# Replacements in a nanobody modelled against a mealybug adenylate kinase

A phenylalanine projecting from a helix marked the centre of the site, with aliphatic side chains beside it and charged ones around the rim. The target was adenylate kinase isoenzyme 1-like isoform X1 from Planococcus citri, and the binder was a nanobody of 121 residues. Nothing was measured at the bench; every structure and outcome described here was computed.

Target sequence: MDDTLKVLYKRMNLKELRELGTFVIWVVGGPGIGKTTLCSRLARDFSLVHISISELLHDLISDNPVEGYDEISTMKKGQIVPAEFILFVLKQEMAKNMAQKPKGFLLDGFPMDLAQGTRFENEVAPVDCILYLLADNDTLIERIFYRSKLTKGSALEDPKIVYAKLKSFRDFEKPFNEYYVTQIRDINAIGEPIAVYRKCAMIINDVIIKHYALKVLIHNNAIN

Starting nanobody: QVQLQESGGGLEQPGGSLRLSCATSGVISGALAIGWYRQAPGKQRELVATFVIRSGTEYADFVEGRFTISRDNAKNTVYLQMNGLRPEDTAVYYCHAMRFSGRLGRFVDYWGQGTQVTVSS

Modelled complex:
């Protein structure tokens, strides 16, 4: 029997990502750190494709409010969503955006564990840079409560779910940082949002310059 | 339980048209992929057309614009409109859905029984 998953992955045209020199940046940080707001602004300012895992999963619930999406229920309980499911959905979203021949992708809230990261690299492309937003739990909890008060009607602020997400993040952190030590760029996210933005922007600019240079070399057939 | 039932196959002339239907007993909106595969005698089963969540509609290269996949979510039905039929389109056409089982931790494929399409001169 054919592996339909392999057939669907072939149709995604992600091989083109490597050939075009499209870079991939992961943005990692604890829940409540403000990843999506930061990434949205960075993606706009640098003309990158921003994919937020939390928004992607939320859209799946909103568009398909069916019981068959157990993975979304798992995420609402603060548990790790299986790597196979996340990668499938993420790959489909990336493939959708490849028609625009993007300069790069900014993956917000990915990976959620080491297995997701290593599988992404095996199946899609090596990560070019990891923006690692640092904050302690007290800061994250304060930001979650503050934003909850500003955003009416959010069901995502159940304290049990918040604590489960924090625990999952801290359990993920040590093996991830040990594995990706050379790709990670630590960013103090306790400070002012504009200072965090500027540090990220400097790093992204360096990635853009590096990949533009590689693109020129590949085009001139100087890299064999 | 998800069940898939194809209909609309039959005998047609080259250049003719057929419309295949796939009635689903499950929830179509919960599928990560839903569409059509075909298998000609002595060949491997191959993708024809499918909806894939987030990325949209995908067609095999051999379709060359001749087939159109569509769906009616209210009726839980997926269609394949086949125009410009050729003898090489002769095959059993299968409705397919793919879902992810969080309980099993893996993707699960569902297949219909298939409907025969025969194109002759």
């Amino acid at each position: 029997m054919d592996d339909t998953l392999k057939v669907l992955y072939k149709r995604m045209n992600l091989k083109e990502l490597r050939e075009l020199g499209t870079f991939v940046i992961w943005v990692v940080g604890g829940p409540g750190i403000g990843k999506t707001t930061l990434c949205s602004r960075l993606a706009r300012d640098f003309s990158l494709v921003h994919i937020s895992i939390s928004e992607l999963l939320h859209d799946l619930i909103s568009d398909n409010p069916v019981e068959g999406y157990d993975e979304i229920s798992t995420m609402k309980k603060g548990q790790i969503v299986p790597a196979e499911f996340i990668l499938f959905v993420l790959k489909q979203e990336m493939a959708k955006n490849m028609a625009q021949k993007p300069k790069g992708f900014l993956l917000d809230g990915f990976p959620m564990d080491l297995a997701q990261g290593t599988r992404f690299e095996n199946e899609v492309a090596p990560v070019d840079c990891i923006l690692y937003l640092l904050a302690d739990n007290d800061t994250l909890i304060e930001r979650i409560f503050y934003r909850s008060k500003l955003t009416k009607g959010s069901a995502l602020e159940d304290p049990k779910i918040v604590y489960a997400k924090l625990k999952s993040f801290r359990d993920f952190e040590k093996p991830f940082n040990e594995y990706y030590v050379t790709q990670i760029r630590d960013i103090n996210a306790i400070g002012e949002p504009i200072a965090v933005y500027r540090k990220c922007a400097m790093i992204i600019n360096d990635v853009i310059i590096k990949h533009y240079a590689l693109k020129v070399l590949i085009h001139n057939n100087a890299i064999n | 339980q998800v069940q898939l039932q194809e209909s609309g196959g039959g005998l047609e002339q080259p250049g003719g048209s057929l419309r295949l239907s796939c009635a689903t007993s499950g929830v179509i909106s919960g599928a990560l992929a839903i569409g059509w595969y075909r298998q000609a005698p002595g060949k491997q089963r191959e993708l024809v057309a499918t909806f894939v969540i987030r990325s949209g509609t995908e067609y095999a290269d051999f379709v060359e614009g001749r087939f159109t996949i569509s769906r009616d979510n209210a009726k839980n039905t997926v269609y394949l409109q086949m125009n410009g039929l050729r003898p090489e389109d002769t095959a059993v056409y299968y409705c397919h859905a793919m879902r992810f089982s969080g309980r099993l931790g893996r993707f699960v494929d569902y297949w219909g029984q298939g409907t025969q399409v025969t194109v002759s001169s």

Residues are numbered sequentially along each chain, not by an antibody scheme. Each mutant was built from, and compared with, the best design so far, called the incumbent.

## Val52→Ser and Arg54→Phe

With Val52→Ser and Arg54→Phe, both in CDR2, the nanobody was predicted to bind far worse. Val52 had rested against the target's Phe88 and Gln92. Arg54 had formed salt bridges with the target's Asp59 and Glu93 while lying along Leu56, Leu60 and Gln92. The mutant could not be placed reliably on the target. Losing either a nonpolar contact or a charge pairing could have been responsible, and the starting design remained the incumbent.

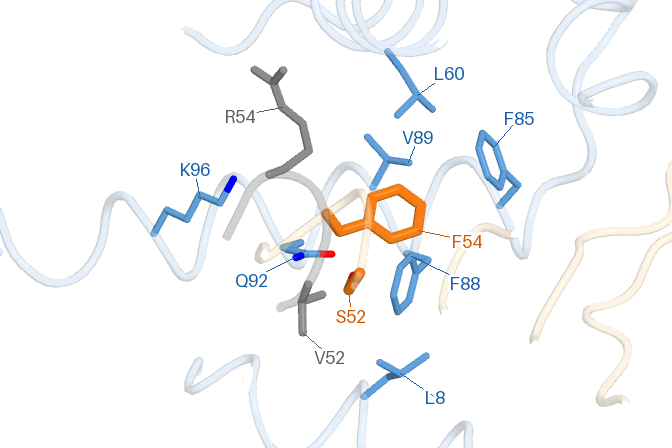
Val52→Ser and Arg54→Phe near Leu60, Phe88 and Gln92, with old side chains in gray, new ones in orange and target residues in blue. Here and below, any dashes link polar atoms that lie close in one sampled model; a bond that most other predictions lack is treated as absent in the text.

## Leu32→Val

Predicted binding was improved by Leu32→Val in CDR1. Leucine had reached the target's Tyr69, Phe85 and Phe88, whereas valine met only Phe88. Elsewhere, the binder's Phe107 gained contact with Phe85 and the backbone of its Arg54 hydrogen-bonded to Lys96, although some packing against the target's Val7 and Gln92 disappeared. A compact, β-branched side chain may have let the neighbouring loops settle better around the aromatic rings. This mutant became the incumbent.

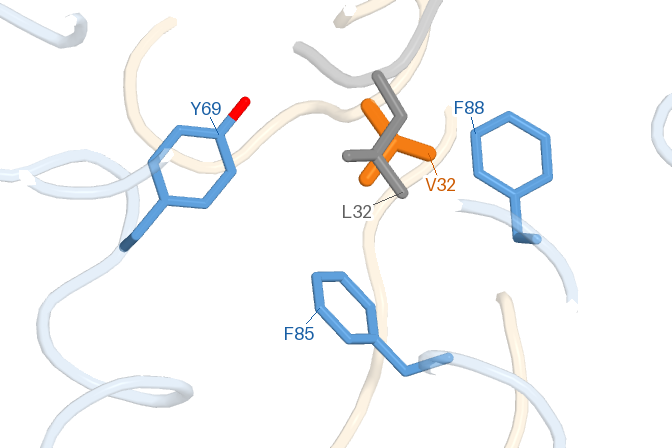
Leu32→Val beside the target's Tyr69, Phe85 and Phe88.

## Val32→Ile and Glu58→Asp

Combining Val32→Ile in CDR1 with Glu58→Asp in CDR2 left predicted binding essentially unchanged. Isoleucine, also β-branched, leaned on the target's Phe88 as valine had, and aspartate preserved the salt bridge with the target's Arg11 despite its shorter reach. Each replacement conserved the chemistry of its position, and neither was carried forward.

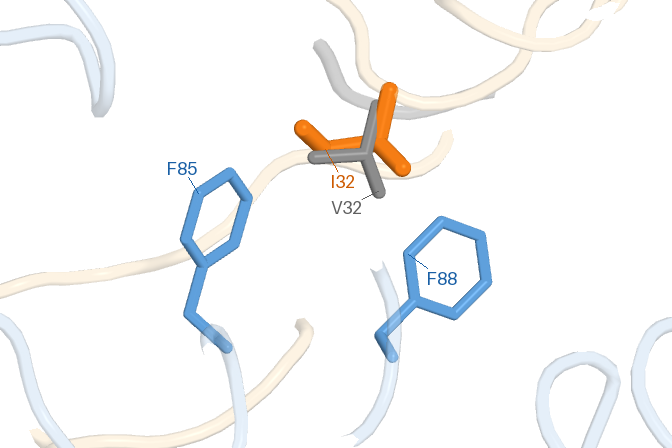
Val32→Ile beside the target's Phe85 and Phe88.

## Gly30→Ser

The CDR1 mutant Gly30→Ser was expected to bind about as well as the incumbent. Glycine had made a backbone hydrogen bond with Gly68, in a target loop; serine only grazed Gly68 and Tyr69. The binder's Arg54 also lost a salt bridge with Asp63. Neither loss carried an evident cost, but with no gain, glycine stayed.

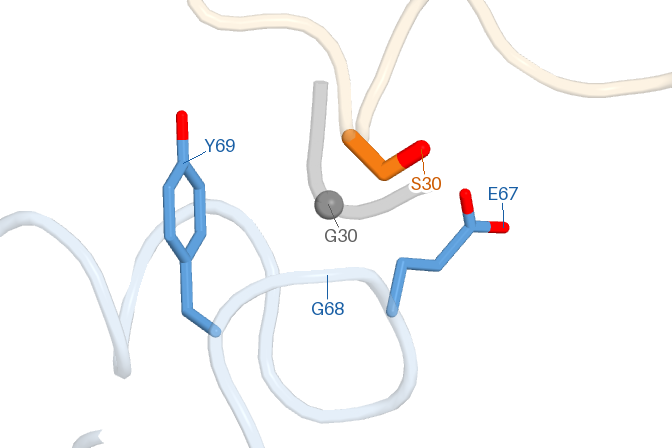
Gly30→Ser near the target's Glu67, Gly68 and Tyr69.

## Gly30→Ala

Gly30→Ala likewise made no appreciable difference to predicted binding and was set aside. Alanine gave up the same hydrogen bond and brushed the same target residues, while the binder's framework Leu47 regained contact with Val7. Position 30 appeared to accept a small side chain, polar or not.

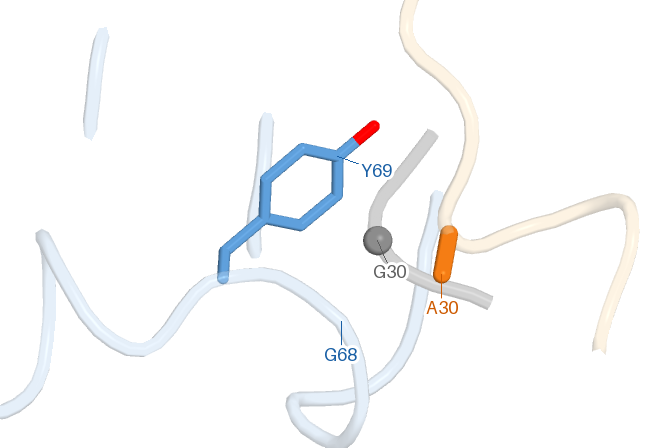
Gly30→Ala near the target's Gly68 and Tyr69.

## Arg99→Thr and Phe100→Ala

The CDR3 pair Arg99→Thr and Phe100→Ala was expected to give a much weaker binder. Arg99 had hardly reached the target's Gly68, but the ring of Phe100 had covered its Pro82, Glu84 and Phe85. No dependable binding arrangement emerged, and the mutant was discarded. Stripping the ring from that largely nonpolar surface seemed the likelier cause, though this pair could not separate the two effects.

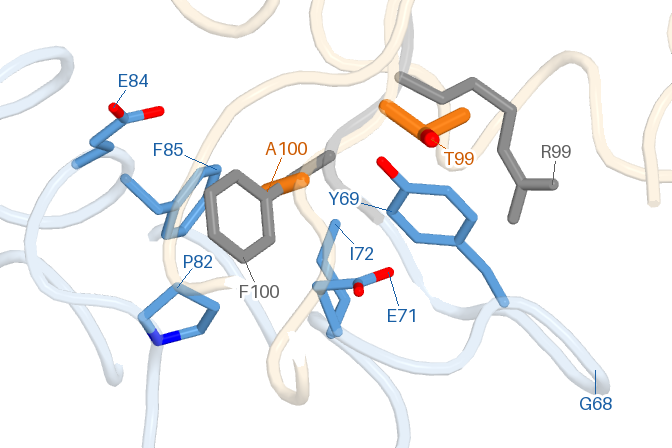
Arg99→Thr and Phe100→Ala near the target's Gly68, Pro82, Glu84 and Phe85.

## Ile53→Leu and Ser55→Asp

A mutant carrying Ile53→Leu and Ser55→Asp in CDR2 was predicted to bind better. Isoleucine had contacted the target's Leu60 and Phe88, with a backbone hydrogen bond to Gln92. Leucine lost that bond but packed against Leu60, Phe88, Val89 and Gln92. Serine had been only loosely near Gln92, whereas aspartate formed a salt bridge with the target's Lys96.

Between them, the binder's Arg54 left Leu56, Leu60 and Glu93 and lay against Asp63, while its Val32 picked up Tyr69. Fuller hydrophobic packing and the new charge pair were both plausible contributors, and neither was tested alone. Both replacements passed into the new incumbent.

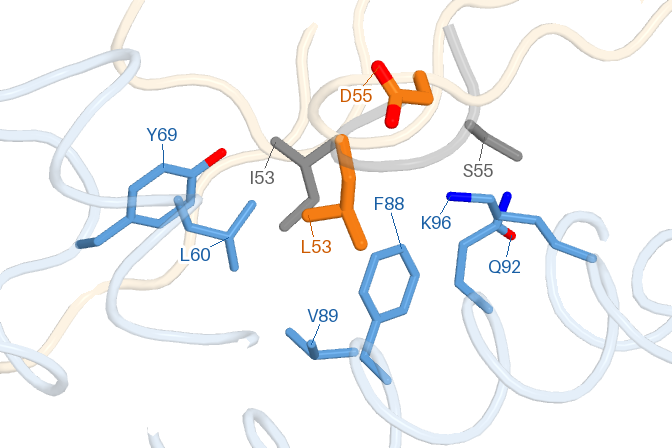
Ile53→Leu and Ser55→Asp among the target's Leu60, Phe88, Val89, Gln92 and Lys96.

## Arg54→Lys and Asp109→Glu

Predicted binding was sharply reduced by Arg54→Lys in CDR2 together with Asp109→Glu in CDR3, although both conserved charge. Arginine had bridged the target's Asp59 and Asp63; lysine paired with neither and only skimmed Leu60 and Asp63. Glutamate kept aspartate's hydrogen bond to the target's Thr4 and also reached Met1. The visible loss was thus at position 54, where lysine lacked the broad, flat guanidinium group, but a cost from the longer acid could not be excluded. The incumbent stood.

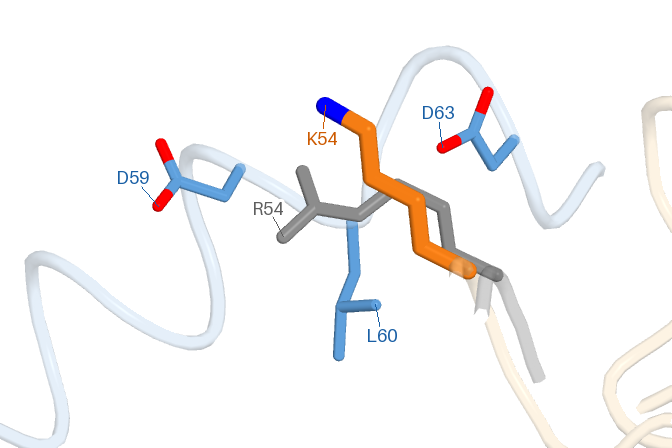
Arg54→Lys near the target's Asp59, Leu60 and Asp63.

## Gly30→Ser

Made in the current incumbent, Gly30→Ser was again predicted to be neutral. Glycine now lay only loosely against the target's Glu67 and Gly68, and serine scarcely met Tyr69. Neither gripped this loop, and the replacement was not kept.

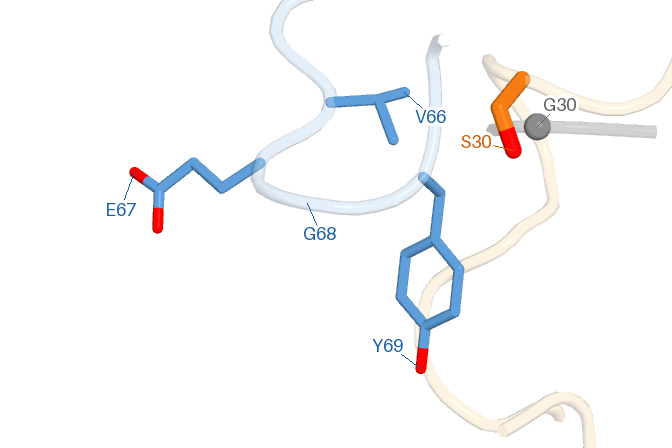
Gly30→Ser along the target's Val66, Glu67, Gly68 and Tyr69.

## Gly30→Ser and Gly102→Phe

Pairing Gly30→Ser with Gly102→Phe in CDR3 produced no clear shift in predicted binding. Serine now touched the target's Val66. Where Gly102 had just approached the target's Glu71, the new ring spread over Glu71, Pro82 and Phe85, while the binder's Val32 lost Tyr69. The added contacts brought no net benefit, so both glycines remained.

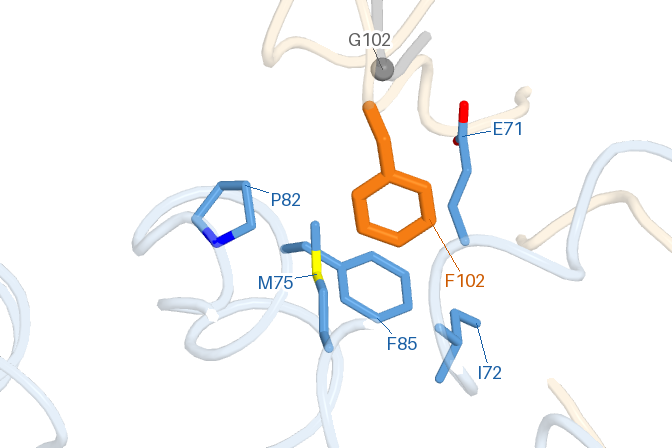
Gly102→Phe near the target's Glu71, Pro82 and Phe85.

## Gly102→Phe

On its own, Gly102→Phe was also expected to be neither stronger nor weaker than the incumbent, and was dropped. The ring made the same contacts, and the binder's Val32 again parted from Tyr69, so that exchange did not depend on serine. The gain and loss may have cancelled, or a second ring may have added little to a patch already served by the binder's Phe100.

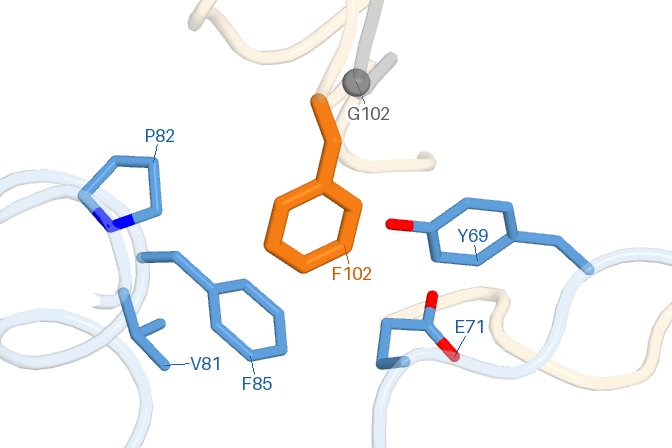
Gly102→Phe among the target's Tyr69, Glu71, Pro82 and Phe85.

## Phe100→Asn

The single CDR3 replacement Phe100→Asn was predicted to bind far worse. Phenylalanine had lain across the target's Glu71, Pro82, Glu84 and Phe85; with asparagine, the model found no convincing complex. A small polar amide presumably could not replace a ring against proline and another aromatic residue. Together with the earlier alanine mutant, this pointed to a need for hydrophobic bulk, and Phe100 was retained.

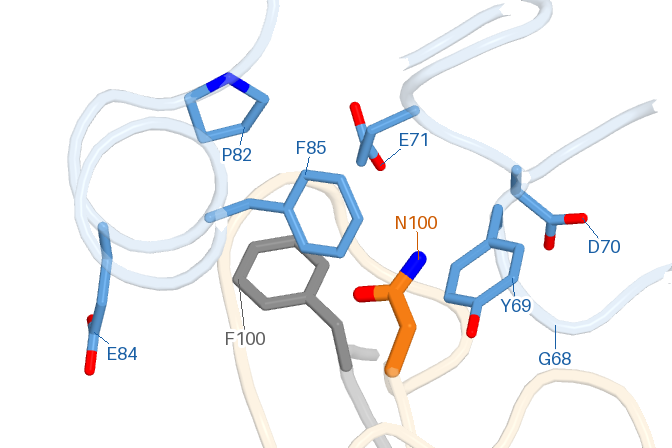
Phe100→Asn, laid onto the earlier design's pose, near the target's Glu71, Pro82, Glu84 and Phe85.

## Gly56→Asn and Gly105→Asn

Predicted binding held steady with Gly56→Asn in CDR2 and Gly105→Asn in CDR3. Gly56 had been at the fringe of the target's Gln92. Asn56 hydrogen-bonded to the target's Lys96, but the binder's Asp55 lost its salt bridge to that lysine, apparently trading one polar partner for another. Position 105 stayed peripheral, near the target's Pro82 instead of Glu84. Neither replacement was adopted.

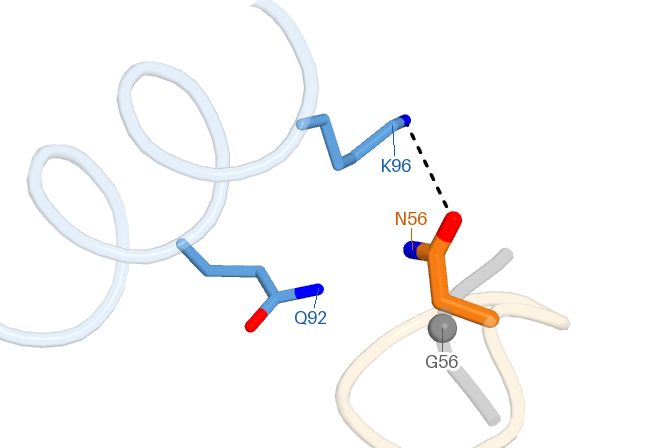
Gly56→Asn beside the target's Gln92 and Lys96.

## Arg54→His and His96→Ser

With Arg54→His in CDR2 and His96→Ser in CDR3, the mutant was predicted to bind about equally well, leaving the incumbent in place. His54 made no salt bridges but packed against the target's Asp59, Leu60 and Asp63. Ser96 largely withdrew from the target's Thr4, which the binder's Met98 now contacted. Arginine's charge pairs therefore seemed dispensable in this setting. Close packing might have distinguished histidine from lysine, but the contacts did not explain the phenylalanine mutant, and each came with a different second replacement.

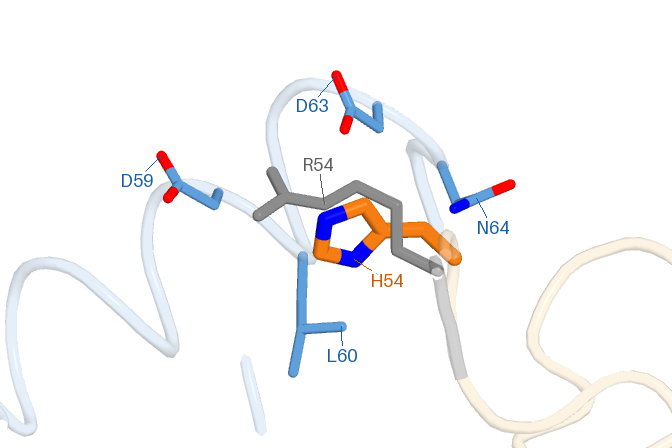
Arg54→His near the target's Asp59, Leu60, Asp63 and Asn64.

## His96→Thr

His96→Thr alone left predicted binding much as it was and was not retained. Threonine lost histidine's contact with the target's Thr4, but the binder's Tyr37 hydrogen-bonded to that residue and Met98 packed against it. The binder's Val52 gained Leu8, while several contacts with the target's Arg11 lapsed. Neighbouring residues seemed able to compensate for a smaller side chain at position 96.

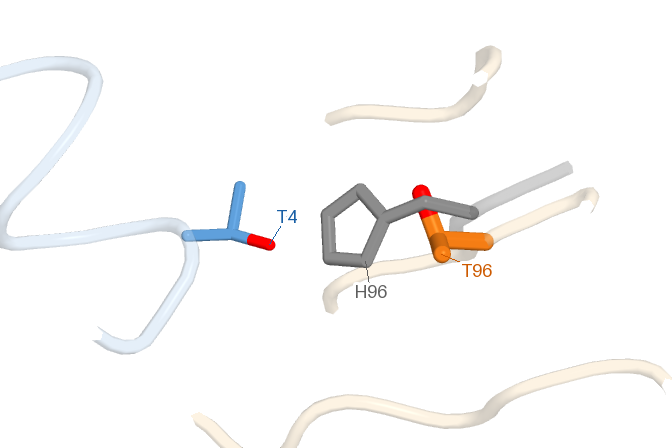
His96→Thr beside the target's Thr4.

## What the predictions favored

The best design carried Leu32→Val, Ile53→Leu and Ser55→Asp. It had a confidently modelled interface and was expected to be a much stronger binder than the starting nanobody.

Final nanobody: QVQLQESGGGLEQPGGSLRLSCATSGVISGAVAIGWYRQAPGKQRELVATFVLRDGTEYADFVEGRFTISRDNAKNTVYLQMNGLRPEDTAVYYCHAMRFSGRLGRFVDYWGQGTQVTVSS

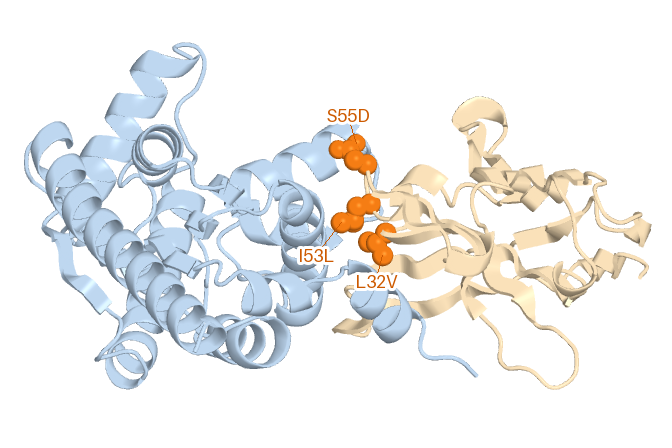
The final complex, with the target in pale blue, the binder in pale orange and side chains that differ from the start as orange spheres.

The predictions favored a hydrophobic centre, with the binder's Val32, Val52, Leu53, Met98 and Phe107 gathered around the target's Phe88. A β-branched residue suited position 32, and Phe100 gave the clearest case for a large nonpolar side chain, over the target's Pro82 and Phe85.

At the rim, the favored design matched charges: the binder's Asp55 faced Lys96, Glu58 and Asp61 faced Arg11, Arg99 faced Glu67, and Arg54 faced Asp59 and Asp63, where histidine was also tolerated. Its Tyr37, Asp109 and Trp111 helped enclose the target's Thr4. The replacements tried at binder positions 30, 56, 96, 102 and 105 offered no predicted gain. The models argued against a small or polar residue at position 100, and against Arg54→Phe with Val52→Ser or Arg54→Lys with Asp109→Glu.